# Nanobody edits against an actinomycete S26 signal peptidase

The target was an S26 family signal peptidase from Actinomycetes, possibly a single domain of the full protein.

Target sequence: MIRIAVVDGSSMAPTLRDGDRVLVRRTRRVRRGDITLIAMPAGWILKRVTGLPGDAGVPPGTYHVLGDNADASIDSREFGCVPAAWVYGVVVRLMASSSKPVSG

The binder was a 119-residue nanobody, and both chains are numbered sequentially, without an antibody numbering scheme.

Starting design: QVQLVESGGGLVQAGGSLRLSCAASGSISDDNIMGWYRQAPGKQRELVAAIASDGTTMYADSVKGRFTISRDNAKNTVYLQMNSLKPGDTAVYYCNLFDIDDDDDGVYWGQGTQVTVSS

Here is the predicted structure of the unmutated complex.
């Protein structure tokens, strides 16, 4: 199952920018470095998995997650590891942006 | 539409306990997360604890071992047992619900209930 998610905020910049649209594949197969869509009580978030179950400091059944933009991300540094059951799936594609490229 | 009704806030001495309750009513899917956030004056709203419909929980580090979240799925009600309260726990506590199967915006908030911990 595929879902479109709209990036809200800058926590994944420059990888994903505010307003970007991403395709998310529903899956329980999560690998280190995946960008994941996670259900939190205040809604959906997108974060990169940086710790897997079995890593030091990562409890069983959880992931350690970070935003790519540390200055703009509330993530496992603040709220700790997230339950794996709350991960909907992984981002598989950034949809084309309407922004003009900057030529150098 | 989902409505959230909070109760149980108040004034308590440091070291004391309070139990917050939040009943959700309306059309709610079986797959949801209920939780508590808090906001102290001049601070950002922060997660306190959350519990999904399958019983999976998450706690902020600052409350681990002192607060316990639980829910009654039949009543769509979430509870927060707050023990060993400290002045730093003083805040408005907001109940919320995220209905994961809602199409666009499945996030609902209560009106907030004041918790004040005196020294």
């Amino acid at each position: 199952m595929i879902r479109i998610a709209v990036v809200d905020g800058s926590s994944m910049a420059p990888t994903l920018r505010d307003g970007d649209r991403v395709l998310v594949r529903r899956t329980r197969r999560v690998r280190r470095g995946d960008i994941t869509l996670i259900a939190m009580p205040a809604g959906w978030i997108l974060k990169r998995v940086t710790g897997l179950p079995g890593d030091a400091g990562v409890p069983p059944g959880t992931y350690h997650v970070l935003g790519d933009n540390a200055d703009a991300s509330i993530d496992s540094r603040e709220f700790g590891c997230v339950p794996a059951a709350w991960v909907y799936g992984v981002v598989v594609r950034l949809m084309a942006s309407s922004s003009k490229p900057v030529s150098g | 539409q989902v409505q959230l009704v909070e109760s149980g806030g108040g004034l308590v001495q440091a070291g004391g306990s309070l139990r917050l309750s939040c009943a959700a009513s309306g059309s709610i899917s079986d797959d949801n997360i209920m939780g508590w956030y808090r906001q102290a004056p001049g601070k950002q709203r922060e997660l306190v604890a959350a519990i999904a419909s399958d019983g999976t929980t998450m706690y902020a580090d600052s409350v681990k071992g002192r607060f316990t979240i639980s829910r009654d799925n039949a009543k769509n009600t979430v509870y927060l047992q707050m023990n060993s309260l400290k002045p730093g726990d003083t805040a408005v506590y907001y109940c919320n619900l995220f209905d994961i199967d809602d199409d666009d915006d499945g996030v609902y908030w209560g009106q907030g209930t004041q918790v004040t911990v005196s020294s």

The site comprised two neighbouring, largely hydrophobic stretches of the target. Ala39 to Trp44, including the loop around Pro41, faced the binder's CDR1, CDR3 and framework, while Phe79 to Trp86 mainly faced CDR2. All structures and binding outcomes described here were computed, not measured.

## CDR2 and the Phe79–Trp86 patch

M58L scored above the starting design and became the running best. The binder's Met58 had packed against target Met40, Phe79, Val82, Pro83 and Trp86, and leucine kept all but Pro83. Binder Thr56 exchanged its packing on Trp86 for a hydrogen bond, and binder Asp61 gained a backbone hydrogen bond with target Glu78. The shorter, less flexible leucine may have let CDR2 settle more closely.

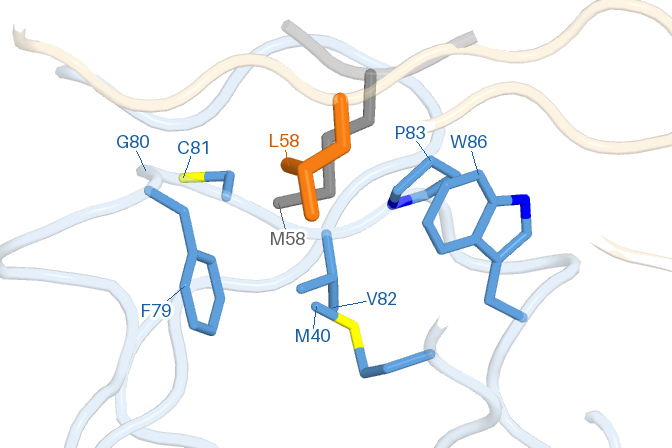
M58L is shown with the old side chain in gray, the new one in orange, and target residues including Met40, Phe79 and Trp86 in blue. The close-ups each come from a single predicted structure, whose polar contacts are dashed; the text follows the consensus of the predictions, so the two can differ.

## The rim of the Ala39–Trp44 stretch

I33T/V107W was a far poorer predicted binder, with no reliable placement on the target. In CDR1, Ile33 had lain against target Ala39, Met40, Pro41 and Trp86, while Val107 in CDR3 had rested on Ala42. Added polarity at the first position or added bulk at the second could have been responsible.

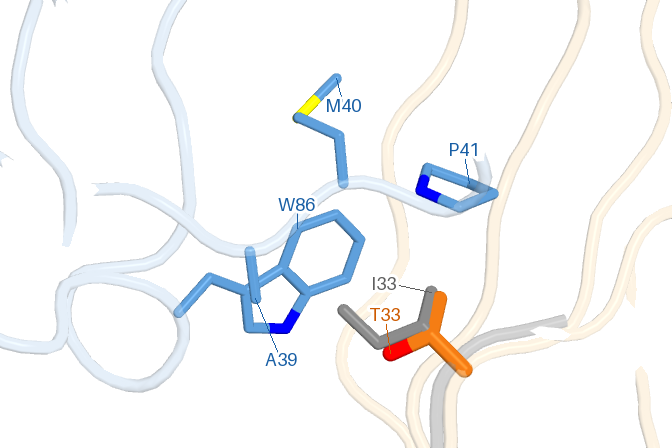
I33T is overlaid on the earlier pose beside target Ala39, Met40, Pro41 and Trp86.

G35M/V107F also scored far below the running best and could not be positioned with confidence. Gly35 in CDR1 had only grazed target Pro41. Both edits put larger side chains beside the target loop, suggesting crowding.

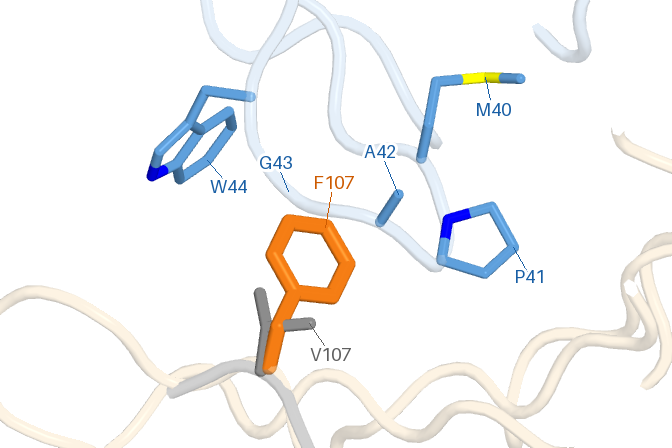
V107F is overlaid on the earlier pose beside target Met40 to Trp44.

With I33N/F98L, predicted affinity was much lower. Asn33 hydrogen-bonded to the backbone of target Ala39 but gave up the isoleucine's packing. In CDR3, Leu98 kept the phenylalanine's contacts with Ala39, Pro41 and Trp44 and traded Gly43 for Met40, while binder Leu58 lost Val82. New hydrogen bonds, including one involving the backbone of binder Asp105 and target Trp44, apparently did not repay the lost hydrophobic surface.

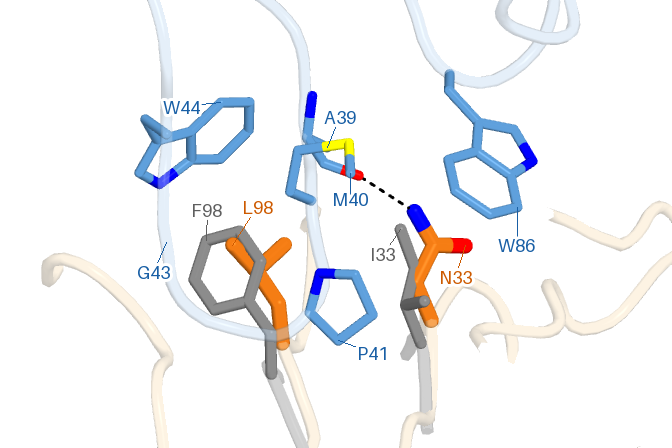
I33N and F98L are shown with target Ala39, Pro41, Trp44 and Trp86.

## CDR2 and its partners in CDR3

L58M/V107T was predicted to destabilize the complex greatly, leaving its arrangement uncertain. Because Met58 merely restored the starting residue, suspicion fell on Thr107, which put a hydroxyl where a valine methyl had been, next to target Ala42.

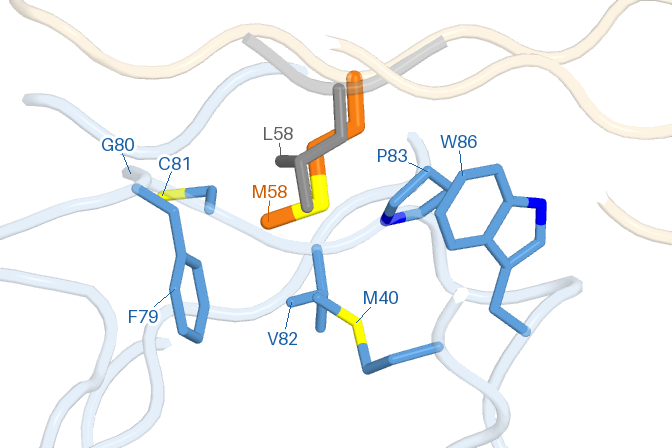
L58M is shown with target Met40, Phe79, Val82 and Trp86.

A52I alone made the modelled interaction much weaker, and no dependable binding mode emerged. Ala52 in CDR2 had sat directly against target Trp86, probably leaving too little room for a branched side chain.

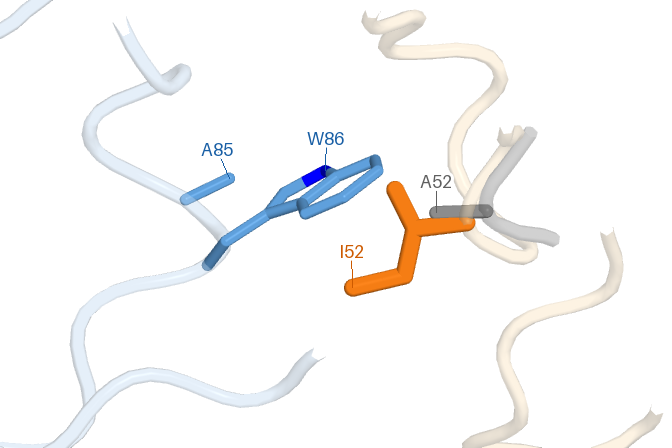
A52I is shown beside target Ala85 and Trp86.

L58I/N96K scored far below the running best, again without a trustworthy pose. Isoleucine moved the branch point of a side chain that had fitted the Phe79 patch. Lysine replaced CDR3 Asn96, which had packed on target Pro41 and hydrogen-bonded to its backbone, with a long charged group. Either change might have spoiled the fit.

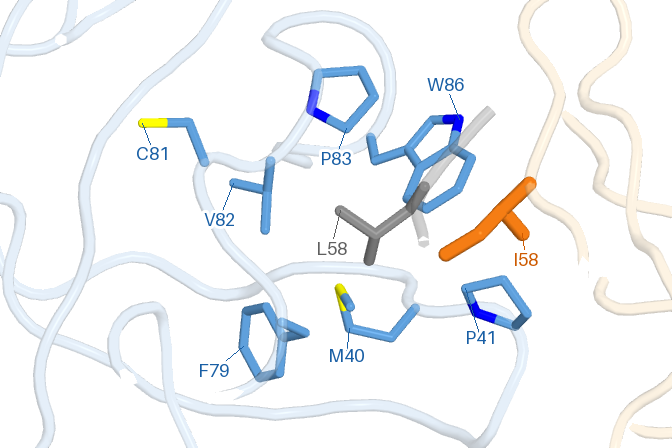
L58I is shown among target Met40, Phe79, Val82 and Trp86.

## Polar positions in the CDR loops

N32S/D101T left predicted affinity about the same and was not kept. Neither binder position, in CDR1 and CDR3 respectively, touched the target consistently before or after.

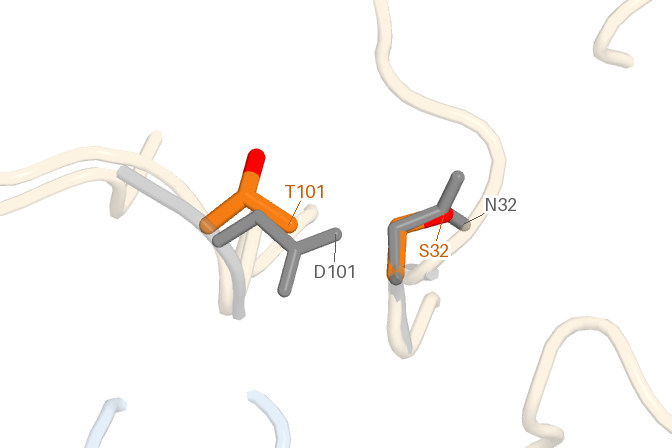
N32S and D101T are shown, with no target residue near enough to draw.

T56S/D105E was a better predicted binder, and both edits were carried forward. Ser56 in CDR2 preserved the threonine's packing on target Pro83 and its hydrogen bond to Trp86. Position 105 in CDR3 had no lasting contact with either side chain, and framework Leu47 lost its packing on Pro41. The contacts did not explain the gain.

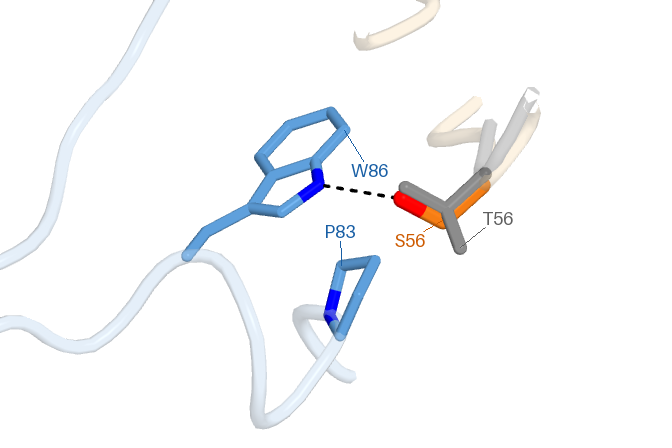
T56S is shown beside target Pro83 and Trp86.

D31N/D103Q made the modelled interaction stronger and became the running best. Neither position, in CDR1 or CDR3, contacted the target steadily. However, binder Glu105 now formed a salt bridge with target Arg3, and both hydrogen-bonded to and packed on Trp44. Removing two negative charges may have helped CDR3 bring the glutamate into place.

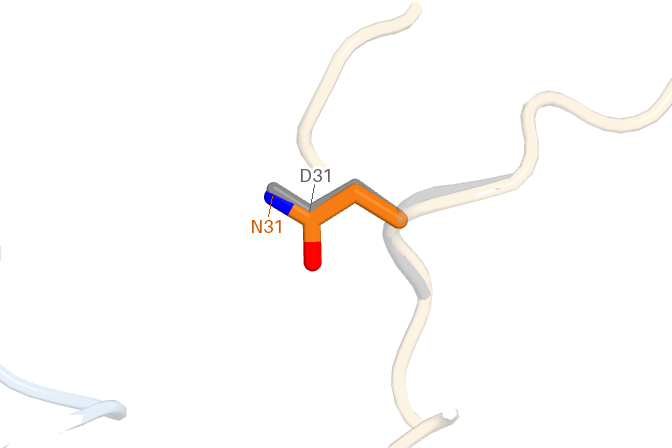
D31N is shown, with no target residue within drawing range.

## Contacts around Pro41 and Trp44

D54S/F98R was predicted to destabilize the complex severely. Arg98 retained target Pro41 and Trp44 but lost Ala39 and Gly43, while binder Ile33 lost Met40 and Ile100 lost Trp44. Asp54 in CDR2 had only brushed Ala85, and serine made no steady contact. A charge within the hydrophobic cluster was therefore the likelier cause.

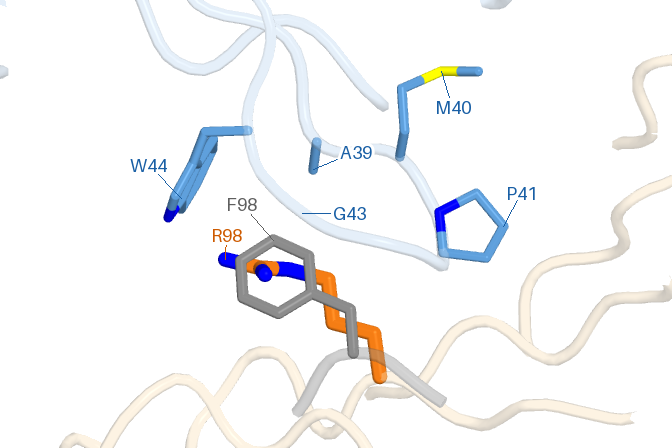
F98R is shown with target Ala39, Pro41, Gly43 and Trp44.

I33V scored level with the running best and was not adopted. Valine packed on target Met40, Pro41 and Trp86, as isoleucine did in this design, and binder Phe98 gained Met40. The extra carbon of isoleucine seemed dispensable.

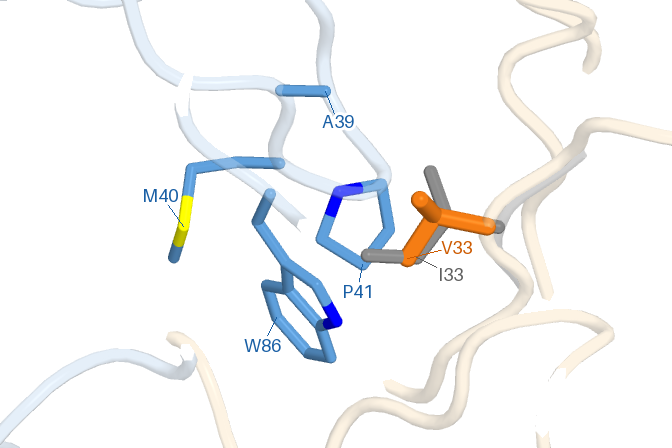
I33V is shown with target Ala39, Met40, Pro41 and Trp86.

Predicted affinity was lower for S56T/V107Y. Thr56 kept the serine's contacts and added packing on target Trp86, whereas Tyr107 lay on Gly43 instead of Ala42. Binder Phe98 gained Met40, but Asn96 lost its hydrogen bond to Pro41 and Glu105 let go of Trp44. The tyrosine may have displaced CDR3, although the edits were not separated.

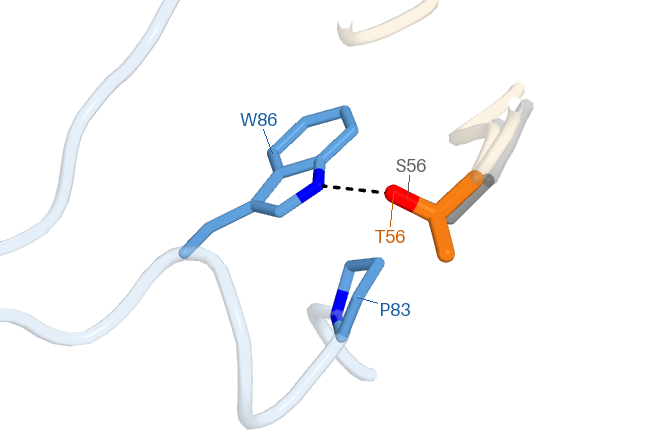
S56T is shown next to target Pro83 and Trp86.

N96L/E105Y was a much poorer predicted binder. Leu96 packed on target Pro41 and Ala42 but could not supply the backbone hydrogen bond. Tyr105 still lay against Trp44, without the hydrogen bond or the Arg3 salt bridge, and framework Trp109 lost Ala42. Nonpolar packing appeared to be a poor substitute for these polar anchors.

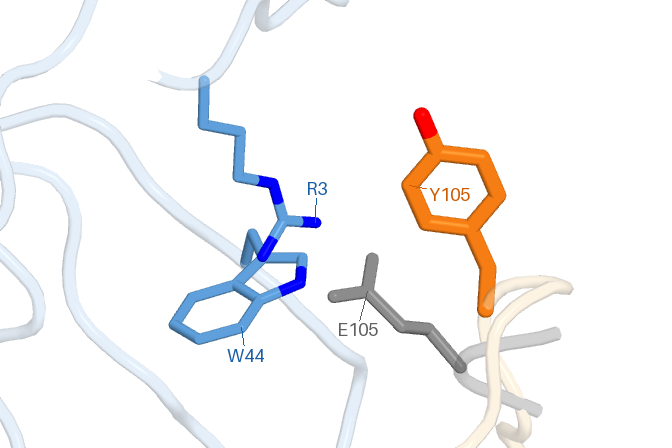
E105Y is shown beside target Arg3 and Trp44.

I33N/F98L, repeated on the current running best, scored below it. Asn33 again bonded to the backbone of target Ala39, keeping Pro41 but losing Met40 and Trp86. Leu98 again exchanged Gly43 for Met40, and binder Glu105 lost both Arg3 and Trp44. The pair seemed to disturb the site in either background.

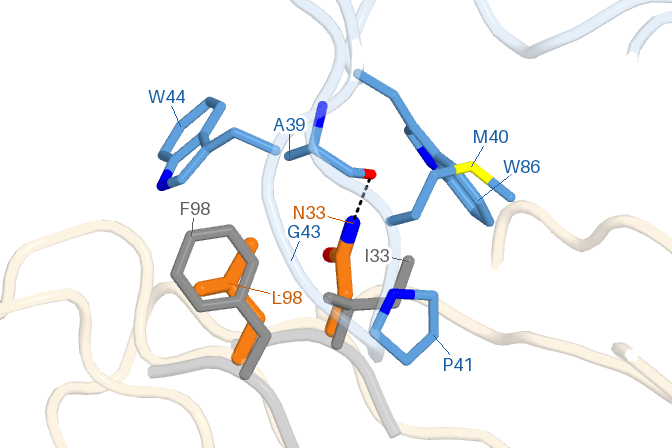
I33N and F98L are shown with target Ala39, Met40, Pro41 and Trp44.

## The CDR2 strand and the face toward Pro41

L58K/E105D made the modelled interaction far weaker. Lys58 hydrogen-bonded to the backbones of target Phe79 and Cys81 and picked up Pro83, but lost Met40. Binder Ser56 lost Pro83, and Asp61 lost its bond with Glu78. Asp105, one carbon shorter than glutamate, held neither Arg3 nor Trp44. Both the charge in the hydrophobic patch and the shorter reach plausibly contributed.

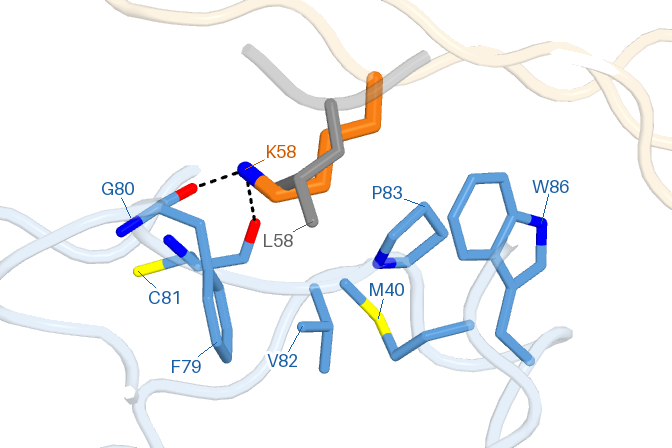
L58K is shown with target Met40, Phe79, Cys81 and Trp86.

T57V/Y59F produced no clear change in predicted affinity, so the running best stood. These CDR2 positions only skimmed the target, 57 near Pro83 and Trp86 and 59 near Phe79, and their hydroxyl groups appeared to matter little.

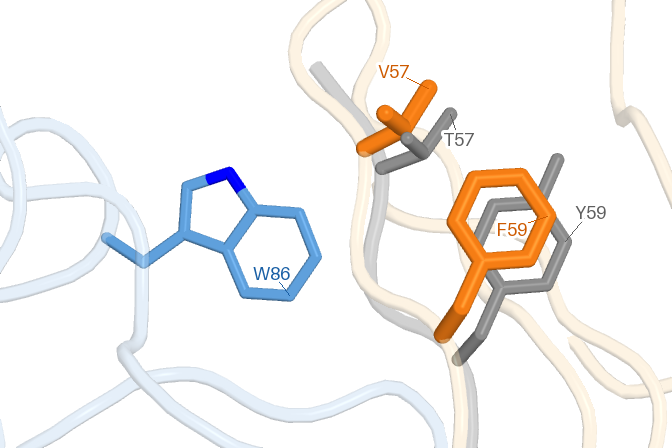
T57V and Y59F are shown with target Trp86.

L58Y/F98I scored far below the running best and yielded no convincing complex. It altered a central binder contact on each stretch of the site. Tyrosine may have overfilled the space beside target Phe79, or isoleucine may have failed to cover Ala39 to Trp44 as the ring had.

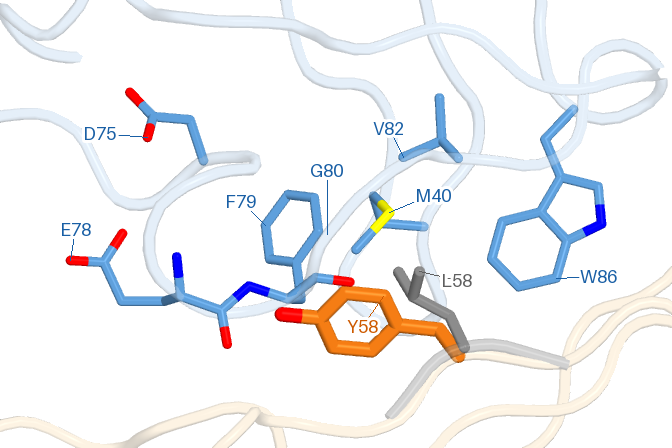
L58Y is overlaid on the earlier pose among target Met40, Phe79, Val82 and Trp86.

G35L alone was predicted to destabilize the complex greatly, and its binding orientation was unresolved. Glycine had been in only marginal contact with target Pro41, but its lack of a side chain probably left room for the loop. This would also fit the earlier mutant carrying G35M.

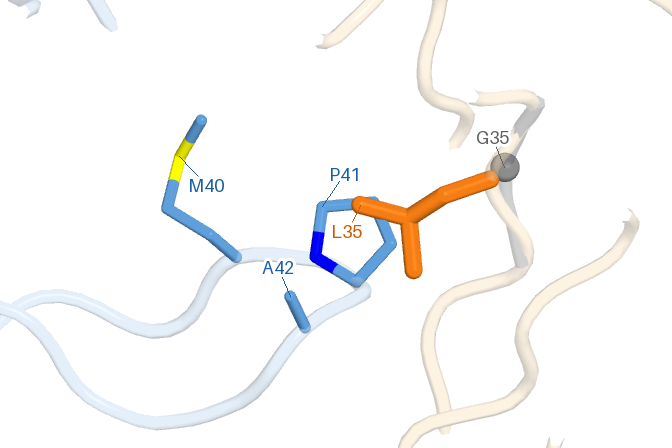
G35L is overlaid on the earlier pose beside target Met40, Pro41 and Ala42.

## What the target wants from a binder

The best design carried D31N/T56S/M58L/D103Q/D105E. It was a far better predicted binder than the starting design, with a confidently modelled interface.

Final design: QVQLVESGGGLVQAGGSLRLSCAASGSISDNNIMGWYRQAPGKQRELVAAIASDGSTLYADSVKGRFTISRDNAKNTVYLQMNSLKPGDTAVYYCNLFDIDDQDEGVYWGQGTQVTVSS

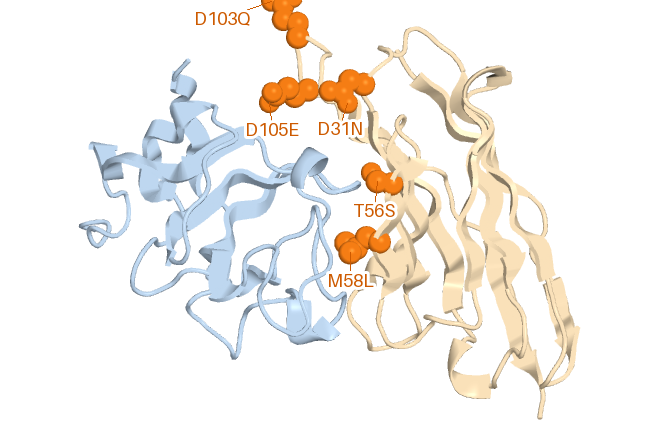
The final complex is shown with the target in pale blue, the binder in pale orange, and side chains that differ from the start as orange spheres.

The predictions favored a close hydrophobic fit. On the binder, this meant leucine at 58 against target Met40, Phe79, Val82 and Trp86, isoleucine or valine at 33, phenylalanine at 98 across Ala39 to Trp44, and valine at 107 on Ala42. Tyr37, Leu47, Ala50, Ile100 and Trp109 completed the surface but were never varied.

The favored polar anchors were binder Asn96 on the Pro41 backbone, a small hydroxyl side chain at 56 for Trp86, and glutamate at 105 reaching Arg3 and Trp44, which it did once positions 31 and 103 were neutral. The backbone of binder Asp61 also paired with target Glu78.

The predictions most clearly disfavored bulk at Gly35 and Ala52. Mutants with charges at 58, 96 or 98, polar residues at 33, or aromatic or polar residues at 107 also scored lower, although each carried a second edit. Binder positions 32, 57, 59 and 101 tolerated the modest changes tried.